# Designing a nanobody against a peptidase M15C domain protein

The target is a bacterial protein containing a peptidase M15C domain, and the sequence used may cover only one domain of it.

Target sequence: MPLFNKKNIVRFLTLAASFLIAVTTKATPDNALANLKTAYPDFIKKVSHRYIFWKDGTILPLRITPNGSGPVDNDDDGRVRYEYLFRKMYGNSRDEVEKNLVIIYWMPHVYGKRYPLQVTRINGVDKRLMRVSAALEKLPRTFYKYVKNPQGTYCWRNIAHTYRLSTHSFGTTIDINRKYSDYWQWDLEKTGRKISETAPVKYRNRIPLNIVRIFQQNGFIWGGDWEHYDTMHFEYRPELATA

Starting nanobody: QVQLVESGGGSVQAGGSLRLSCAASGNTDSLRVMGWFRQAPGKEREGVAALRLISETPYYADSVKGRFTVSLDNAKNTVYLQMNSLKPEDTALYYCAARGRGGGYIPLSPGQYPYWGQGTQVTVSA

Computed backbone of the complex, before any changes:
């Protein structure tokens, strides 16, 4: 079974030295954390220097150890996630998540009902993804090959032999056409090298940036920005996306 | 390792425009984000705009949204800040900064950045 989680945790410490150099007298990093309330207004009551206050009365600590995970430890530009946040909003079990799923049709004015996708209605993810779909339909048809055959919107599963859920378990993601996408592990597999979180990564991307922009304008982040990149992957993270 | 050189500063009347440039040299293949920061006399350094270099995703401080645009040269060695509709409160020393991977959520905090340029002055008169 893969050991990738151990290396991700250790890597969080590498950034501390650069952060310490800059921490002498400067303003707090609260801009990112203030975005949580704006991003998730149905769930977040307020955010202080030390805590996230949920509307249900739960209080989540903001500060975390250098080795810990939490709302502020989105290392690798958002790839590393704080699962508790997602379980609280989207569901803490398969049954809870599935109660909130709806079916949308991907690019329905081009493909009709060919591509039904399961997406959560929580936080309006279904509506945001439908806005992406409509915007993609307005592109020249030469772009459609990159976005047809979507997959990976919902699949309840753990990451291999860990007790952490895959992000696809929440109905907040889409994988666009795998045929024209790139994933950091594929270069390692092609060259026969071992897959590990410390393996050298050769970046590759074939996805046109105008497609990426359309997703980002609707609150999604792109896996192509990650060091451990996944260019087919988009996930709803309005606290990390552009305005 | 990474050297950043800003240019394009100067004096302009309110309502005018300026374009700042930041040329990066050295080990630039490791860079993932470049940003623009400013410091007015007597004030703390603040984030203005930033750009993720792979996706070219821009981020802006609220005070400059709609007036400033950050962009990347296709050669990926130079980042620009187009400043339109300038106001006297935009007067500051403007810095370019750069970082590699992993810097937290929003790339507008100065503490995320190990590499800094020397700054270029922007002065906006009433």
């Amino acid at each position: 079974m893969p050991l990738f989680n151990k290396k991700n945790i250790v890597r969080f410490l590498t950034l501390a030295a650069s952060f310490l150099i800059a921490v002498t007298t400067k303003a707090t990093p609260d801009n990112a954390l203030a975005n949580l309330k704006t991003a998730y207004p149905d769930f977040i009551k307020k955010v202080s220097h030390r805590y996230i206050f949920w509307k249900d009365g739960t209080i989540l600590p903001l500060r975390i150890t250098p080795n810990g995970s939490g709302p502020v430890d989105n290392d690798d530009d958002g790839r590393v996630r704080y699962e508790y946040l997602f379980r609280k909003m989207y569901g803490n079990s398969r049954d809870e998540v599935e109660k909130n799923l709806v079916i949308i049709y991907w690019m329905p004015h081009v493909y009709g009902k060919r591509y039904p996708l399961q997406v959560t209605r929580i936080n309006g993810v279904d509506k945001r993804l439908m806005r992406v779909s409509a915007a993609l339909e307005k592109l020249p048809r030469t772009f459609y090959k990159y976005v047809k055959n979507p997959q990976g919107t919902y699949c309840w599963r753990n990451i291999a032999h860990t007790y952490r859920l895959s992000t696809h378990s929440f109905g907040t993601t889409i994988d666009i056409n795998r045929k024209y996408s790139d994933y950091w592990q594929w270069d390692l597999e092609k060259t026969g090298r071992k897959i590990s979180e410390t393996a050298p990564v050769k970046y590759r991307n074939r996805i046109p940036l105008n497609i990426v922009r359309i997703f980002q304008q609707n609150g999604f982040i792109w896996g192509g920005d990650w060091e451990h990149y996944d260019t087919m992957h988009f996930e709803y993270r309005p606290e990390l996306a552009t305005a | 390792q990474v050297q950043l050189v800003e240019s394009g500063g100067g004096s302009v009347q309110a309502g005018g425009s300026l374009r700042l440039s930041c040329a990066a040299s050295g080990n630039t293949d490791s860079l993932r984000v470049m940003g623009w920061f400013r410091q007015a006399p007597g004030k703390e350094r603040e984030g203005v705009a930033a750009l993720r270099l792979i996706s070219e995703t821009p981020y802006y401080a609220d005070s400059v949204k709609g007036r400033f645009t950050v962009s990347l040269d296709n050669a990926k060695n130079t980042v620009y800040l187009q400043m339109n509709s300038l106001k006297p409160e935009d007067t500051a020393l403007y810095y370019c900064a750069a970082r590699g991977r992993g810097g937290g959520y929003i790339p507008l905090s100065p503490g995320q950045y190990p590499y800094w340029g020397q700054g270029t002055q922007v002065t906006v008169s009433a």

The target's site combines acidic loop residues (D77, D225, E227), aromatic side chains (Y203, W222) and a helix bearing L209 and Q216. The nanobody approaches it with CDR2 and CDR3. Numbering is sequential along each chain, with no antibody scheme applied.

All structures and binding outcomes here are computed, and none is measured. Each candidate adds mutations to the reference, the best binder so far, and is compared with it.

## 1. Candidate T57L+P107L

The grip of the T57L+P107L variant on the target is predicted to tighten. In CDR2, T57 hydrogen-bonds to target Q216 and rests against T242, whereas leucine keeps only the packing with Q216. As the pose shifts, binder S55 picks up a hydrogen bond to Q216, which may compensate. In CDR3, L107 merely grazes target D77. Neither mutation can be credited alone, and both enter the reference.

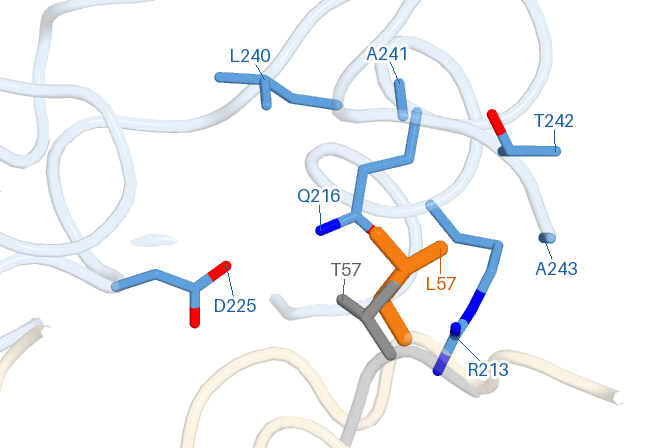
T57L near target Q216 and T242, with the old side chain gray, the new one orange and target residues blue. Each close-up shows one of several predicted models, with close polar atoms joined by dashes; some don't hold up in repeat predictions, and the text doesn't count them.

## 2. Candidate S55G+Y59F

The predicted effect of S55G+Y59F on affinity is strongly detrimental, and no reliable pose emerges. Both mutations remove a CDR2 hydroxyl. In the reference, S55 hydrogen-bonds to target Q216 and D225 and lies against W222, while Y59 bonds to the backbone of target L240. Either loss could matter. The reference stays.

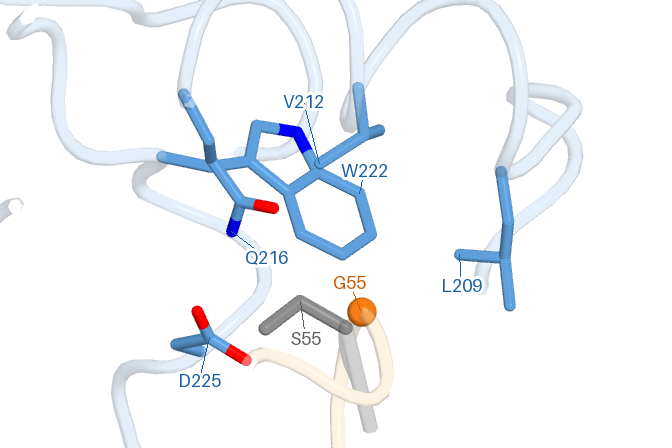
S55G, overlaid on the reference pose, near target Q216, W222 and D225.

## 3. Candidate S30N+L57P+G104L+L107P

For S30N+L57P+G104L+L107P, computed binding falls far below the reference, with no trustworthy placement on the target. Of these binder positions, only L57 makes a firm contact, with target Q216. Proline there removes a backbone NH and might distort CDR2, but four simultaneous changes leave the cause open.

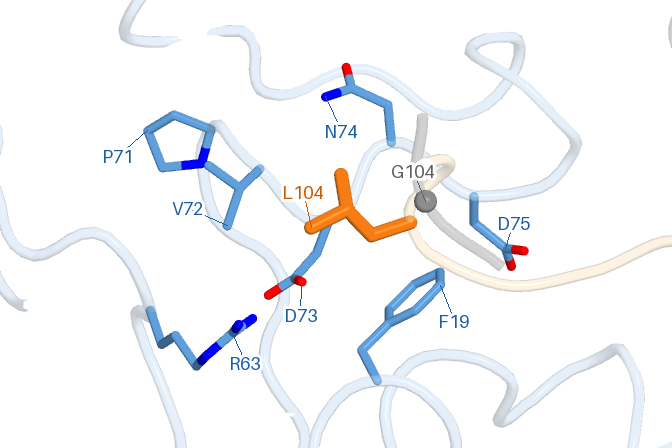
G104L, overlaid on the reference pose, near target V72, D73 and N74.

## 4. Candidate S55Y

If the binder takes on S55Y, its engagement with the target will likely be severely impaired. This single mutation leaves the model unable to settle on a pose. Serine fits beside target W222 while bonding to Q216 and D225. Tyrosine also has a hydroxyl, but at the far end of a bulky ring, so the site probably needs a residue both small and polar.

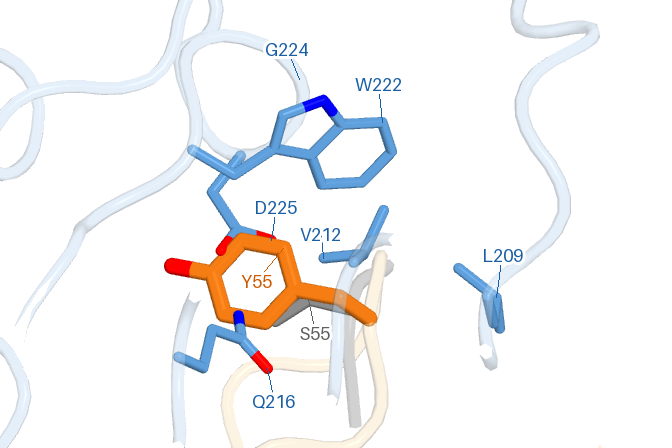
S55Y, overlaid on the reference pose, among target Q216, W222 and D225.

## 5. Candidate R52G+G104N

Once R52G+G104N is made, the binder is expected to hold the target far more loosely than the reference does. Its pose becomes uncertain. R52 in CDR2 forms a salt bridge with target D77 and lies against D225, and glycine offers neither charge nor reach. G104 only brushes the target, making the arginine the likelier cause.

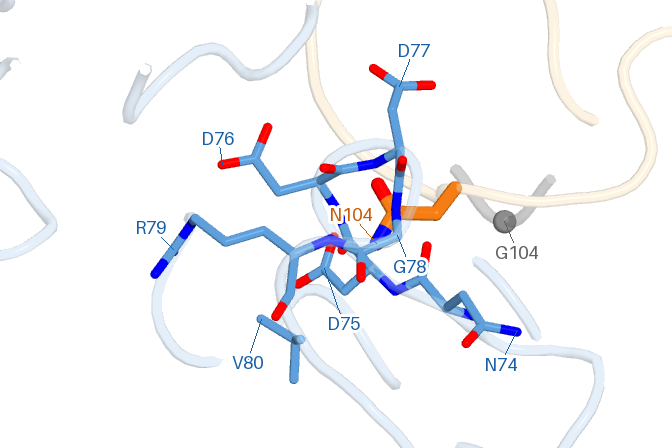
G104N, overlaid on the reference pose, beside the target loop from N74 to V80.

## 6. Candidate I106G

The modelled grip of the I106G variant tightens greatly. In the reference, I106 in CDR3 has no stable target contact, whereas G106 makes a backbone hydrogen bond to target D30. The pose shifts, and R32 in the binder's CDR1 now meets target W226 and E227, although the bridge from binder R52 to target D77 is lost. Removing the branched side chain may let CDR3 settle more comfortably. This becomes the reference.

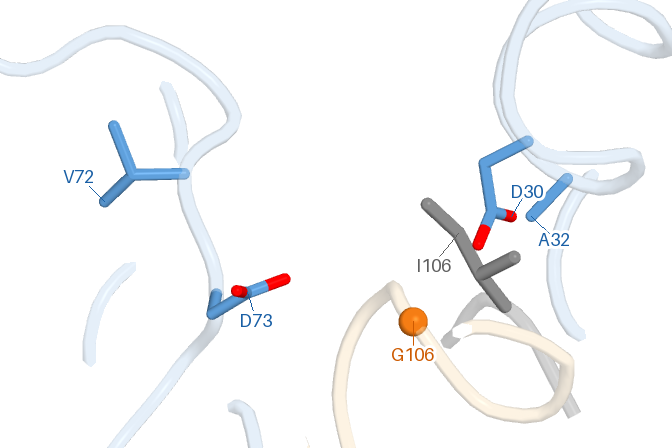
I106G near target D30, A32 and V72.

## 7. Candidate R32Y+E56G+Y59T+G104S

The expected effect of R32Y+E56G+Y59T+G104S on affinity is heavily detrimental. Y32 still sits against target Y203, W226 and E227, but lacks arginine's hydrogen bond to the W226 backbone. The shorter T59 gives up tyrosine's bonds to target N31, A32 and N35. Binder G102 and Y105 also lose hydrogen bonds. New contacts, including S104 against target L240, apparently cannot make up for these losses.

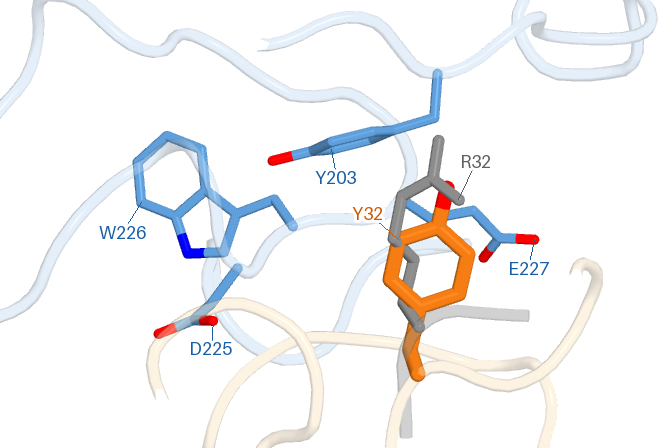
R32Y beside target Y203, W226 and E227.

## 8. Candidate R32D+Y105F

Predicted binding for R32D+Y105F shows a large loss relative to the reference, and no dependable pose is found. Aspartate puts a negative charge where arginine lay against target E227, inviting repulsion. In CDR3, phenylalanine keeps the ring of Y105 but lacks the hydroxyl that can bond to target R237 and E239. The two effects cannot be separated.

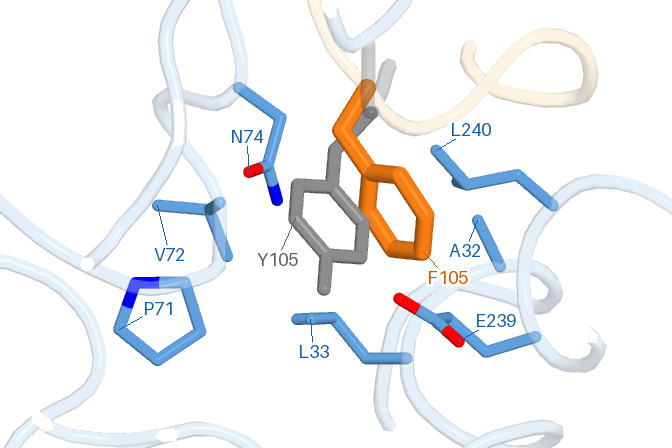
Y105F near target A32, P71, E239 and L240.

## 9. Candidate D29S+I54M+Q112A+P114A

With D29S+I54M+Q112A+P114A, the binder's engagement will likely be enhanced. Flexible M54 in CDR2 keeps isoleucine's contact with target Y203 but leaves W222. The other three new residues make no lasting contact. In the shifted pose, binder R52 regains its bridge to target D77 and binder E56 meets target L209, while binder R32 loses some packing. Removing the charge of D29 might also suit this acidic site, but no mutation is isolated. All four enter the reference.

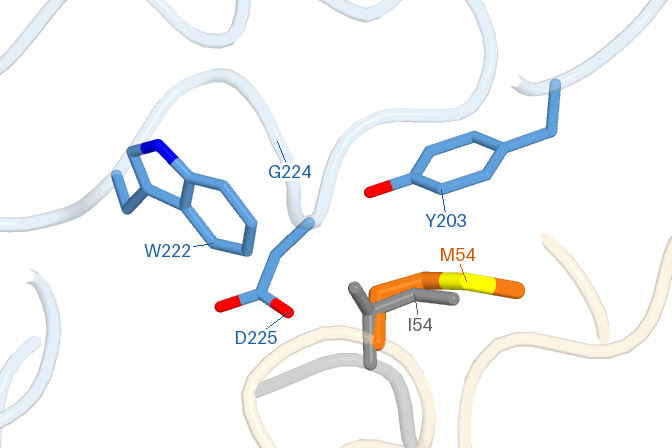
I54M beside target Y203 and W222.

## 10. Candidate R52W+R101Y

Once R52W+R101Y is made, the predicted hold on the target is much looser. W52 still touches target D225 but cannot form a salt bridge with D77. In CDR3, Y101 gains a hydrogen bond to target W226 yet forfeits arginine's bridges to D75 and E227. Binder R99 and G102 lose bonds to the acidic loop as well. Aromatic bulk seems a poor substitute for positive charge here.

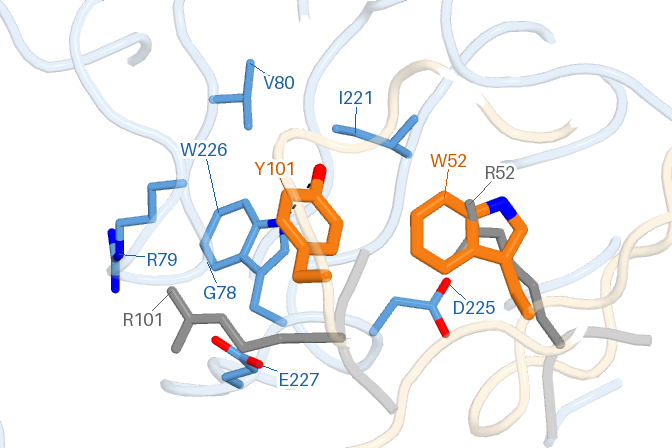
R101Y and R52W near target R79, D225, W226 and E227.

## 11. Candidate M54I+S55A+L57T+G106I

The computed grip of the M54I+S55A+L57T+G106I variant loosens sharply, with no convincing pose. Three mutations restore starting residues, including the isoleucine whose removal helped in candidate 6. The fourth, S55A, strips the hydroxyl that bonds to target Q216 and D225. This fits the other results at position 55, though the reversions may share the blame.

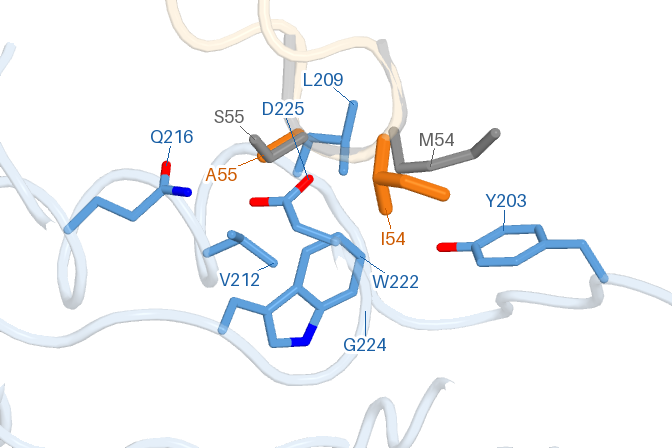
S55A and M54I, overlaid on the reference pose, near target Y203, Q216, W222 and D225.

## 12. Candidate R32Y+E56I+R99K+R101Y

The modelled effect of R32Y+E56I+R99K+R101Y on affinity is highly detrimental. I56 preserves the contact with target L209, but Y32 loses the bond to target W226 and Y101 forms no salt bridges. K99 keeps its charge yet no longer pairs with target D77, perhaps because lysine lacks arginine's broad guanidinium group. Binder R52 lets go of D77 too.

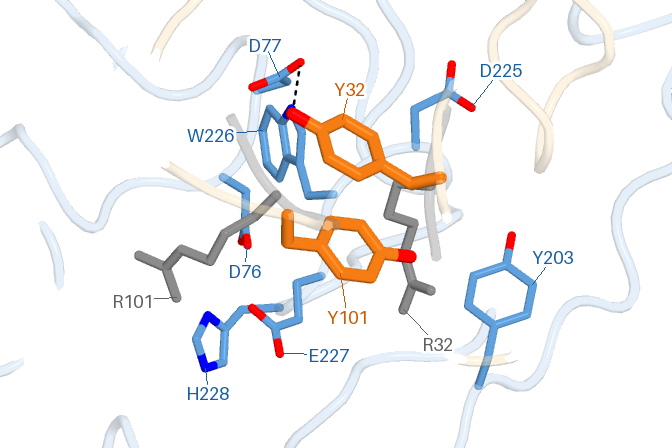
R101Y and R32Y near target D76, D77, W226 and E227.

## 13. Candidate M54I+R101N

For M54I+R101N, the prediction is a large loss of binding against the reference. I54 touches both target Y203 and W222, as it does in earlier references. Neutral N101 hydrogen-bonds to target D76 but cannot replace the salt bridges to D75 and E227, and binder G102 loses its backbone bond to D76. The missing charge is the more plausible cause, although undoing I54M may contribute.

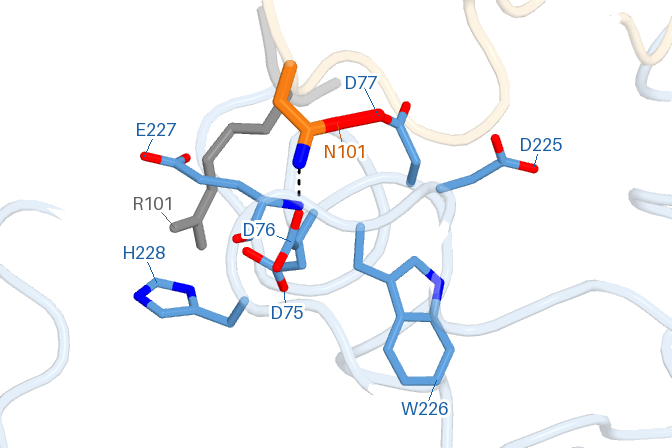
R101N among target D75, D76, D77 and E227.

## 14. Candidate R52S+L57I+P58L+S109T

If the binder takes on R52S+L57I+P58L+S109T, its engagement will likely be badly impaired. The model cannot place it with confidence. Serine removes the salt bridge from position 52 to target D77, and isoleucine reshapes the side chain facing target Q216. Binder P58 and S109 make only glancing contacts, so R52S is the leading suspect.

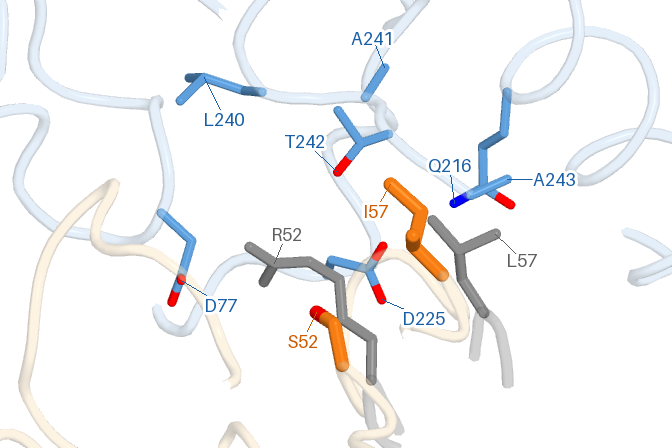
L57I and R52S, overlaid on the reference pose, near target D77, Q216 and D225.

## 15. Candidate L57F+G104K

Once L57F+G104K is made, the binder is predicted to grip about as tightly as the reference. F57 extends its packing from target Q216 to R213, while K104 only skims the surface. Binder R32 and G102 each lose a hydrogen bond, possibly offsetting the added contact. Both mutated positions appear to have room for larger residues, but the reference stays.

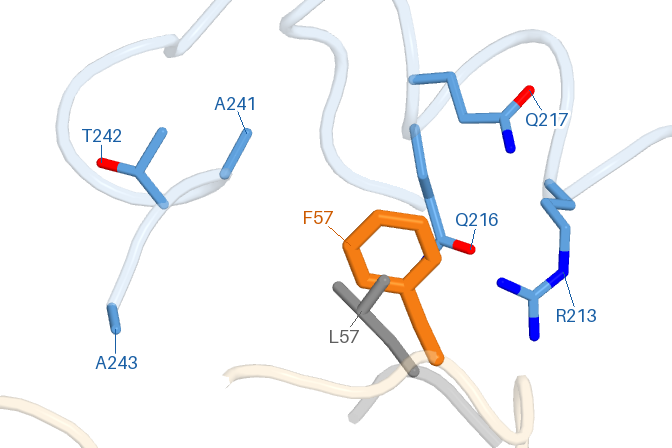
L57F against target R213 and Q216.

## 16. Candidate P58V+R99S

The grip of the P58V+R99S variant is expected to loosen, though less drastically than in the other losses. V58 gives up only a faint contact with target A243. S99 loses the salt bridge to target D77, and binder R52 loses its own as the pose shifts. New contacts from binder R32 to target W226 and E227 may cushion the loss.

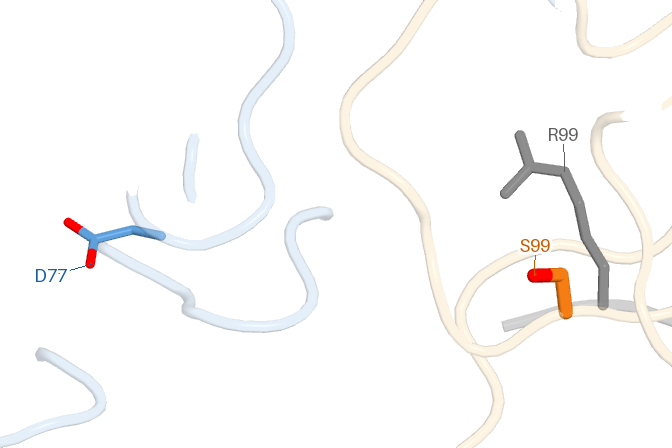
R99S near target D77.

## 17. Candidate G102F+G106R

The predicted effect of G102F+G106R on affinity is strongly detrimental. G102 lets the CDR3 backbone hydrogen-bond directly to target D76 and D77. F102 instead rests on target D225 and W226, and neighbouring binder R101 loses its bridge to target D75. R106 does contact target D30, but the backbone pairing, which a bulky ring probably prevents, seems to matter more.

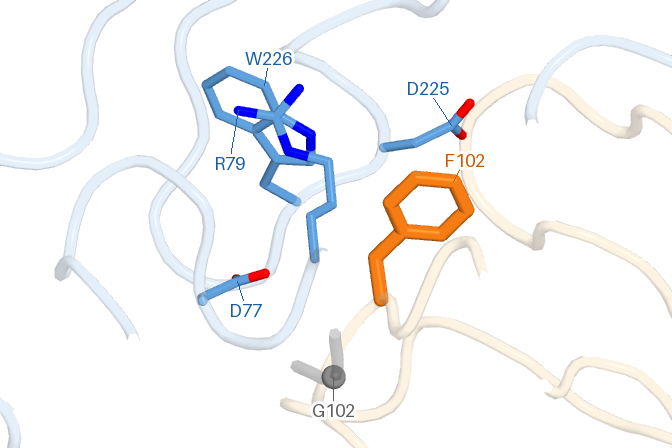
G102F near target D77, D225 and W226, with the old binder overlaid on the new pose.

## The final design and what the target asks for

The best design overall is candidate 9, which carries D29S+I54M+T57L+I106G+P107L+Q112A+P114A. It is predicted to bind far better than the starting nanobody, and its interface is modelled with confidence.

Final sequence: QVQLVESGGGSVQAGGSLRLSCAASGNTSSLRVMGWFRQAPGKEREGVAALRLMSELPYYADSVKGRFTVSLDNAKNTVYLQMNSLKPEDTALYYCAARGRGGGYGLLSPGAYAYWGQGTQVTVSA

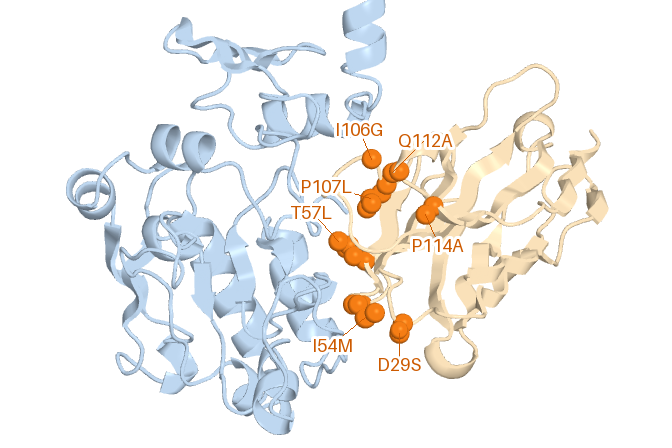
The final complex, with the target pale blue, the binder pale orange and side chains that differ from the start as orange spheres.

The predictions favor binder arginines facing the acidic loops: R52 and R99 at target D77, R101 at D75 and E227, and R32 at the W226 backbone. Every candidate replacing one of them fares worse, though always alongside other mutations.

They also favor small residues at three binder positions. Serine at 55 bonds to target Q216 and D225, glycine at 102 pairs with the backbone of D76 and D77, and glycine at 106 clearly outperforms isoleucine. Around these, the binder packs M54 against target Y203, leucine or phenylalanine at 57 against Q216, and Y105 against A32, V72 and L240.

The changes to avoid, on these predictions, are removing positive charge opposite the acidic loops, losing the hydroxyl at 55, and adding bulk at 55, 102 or 106.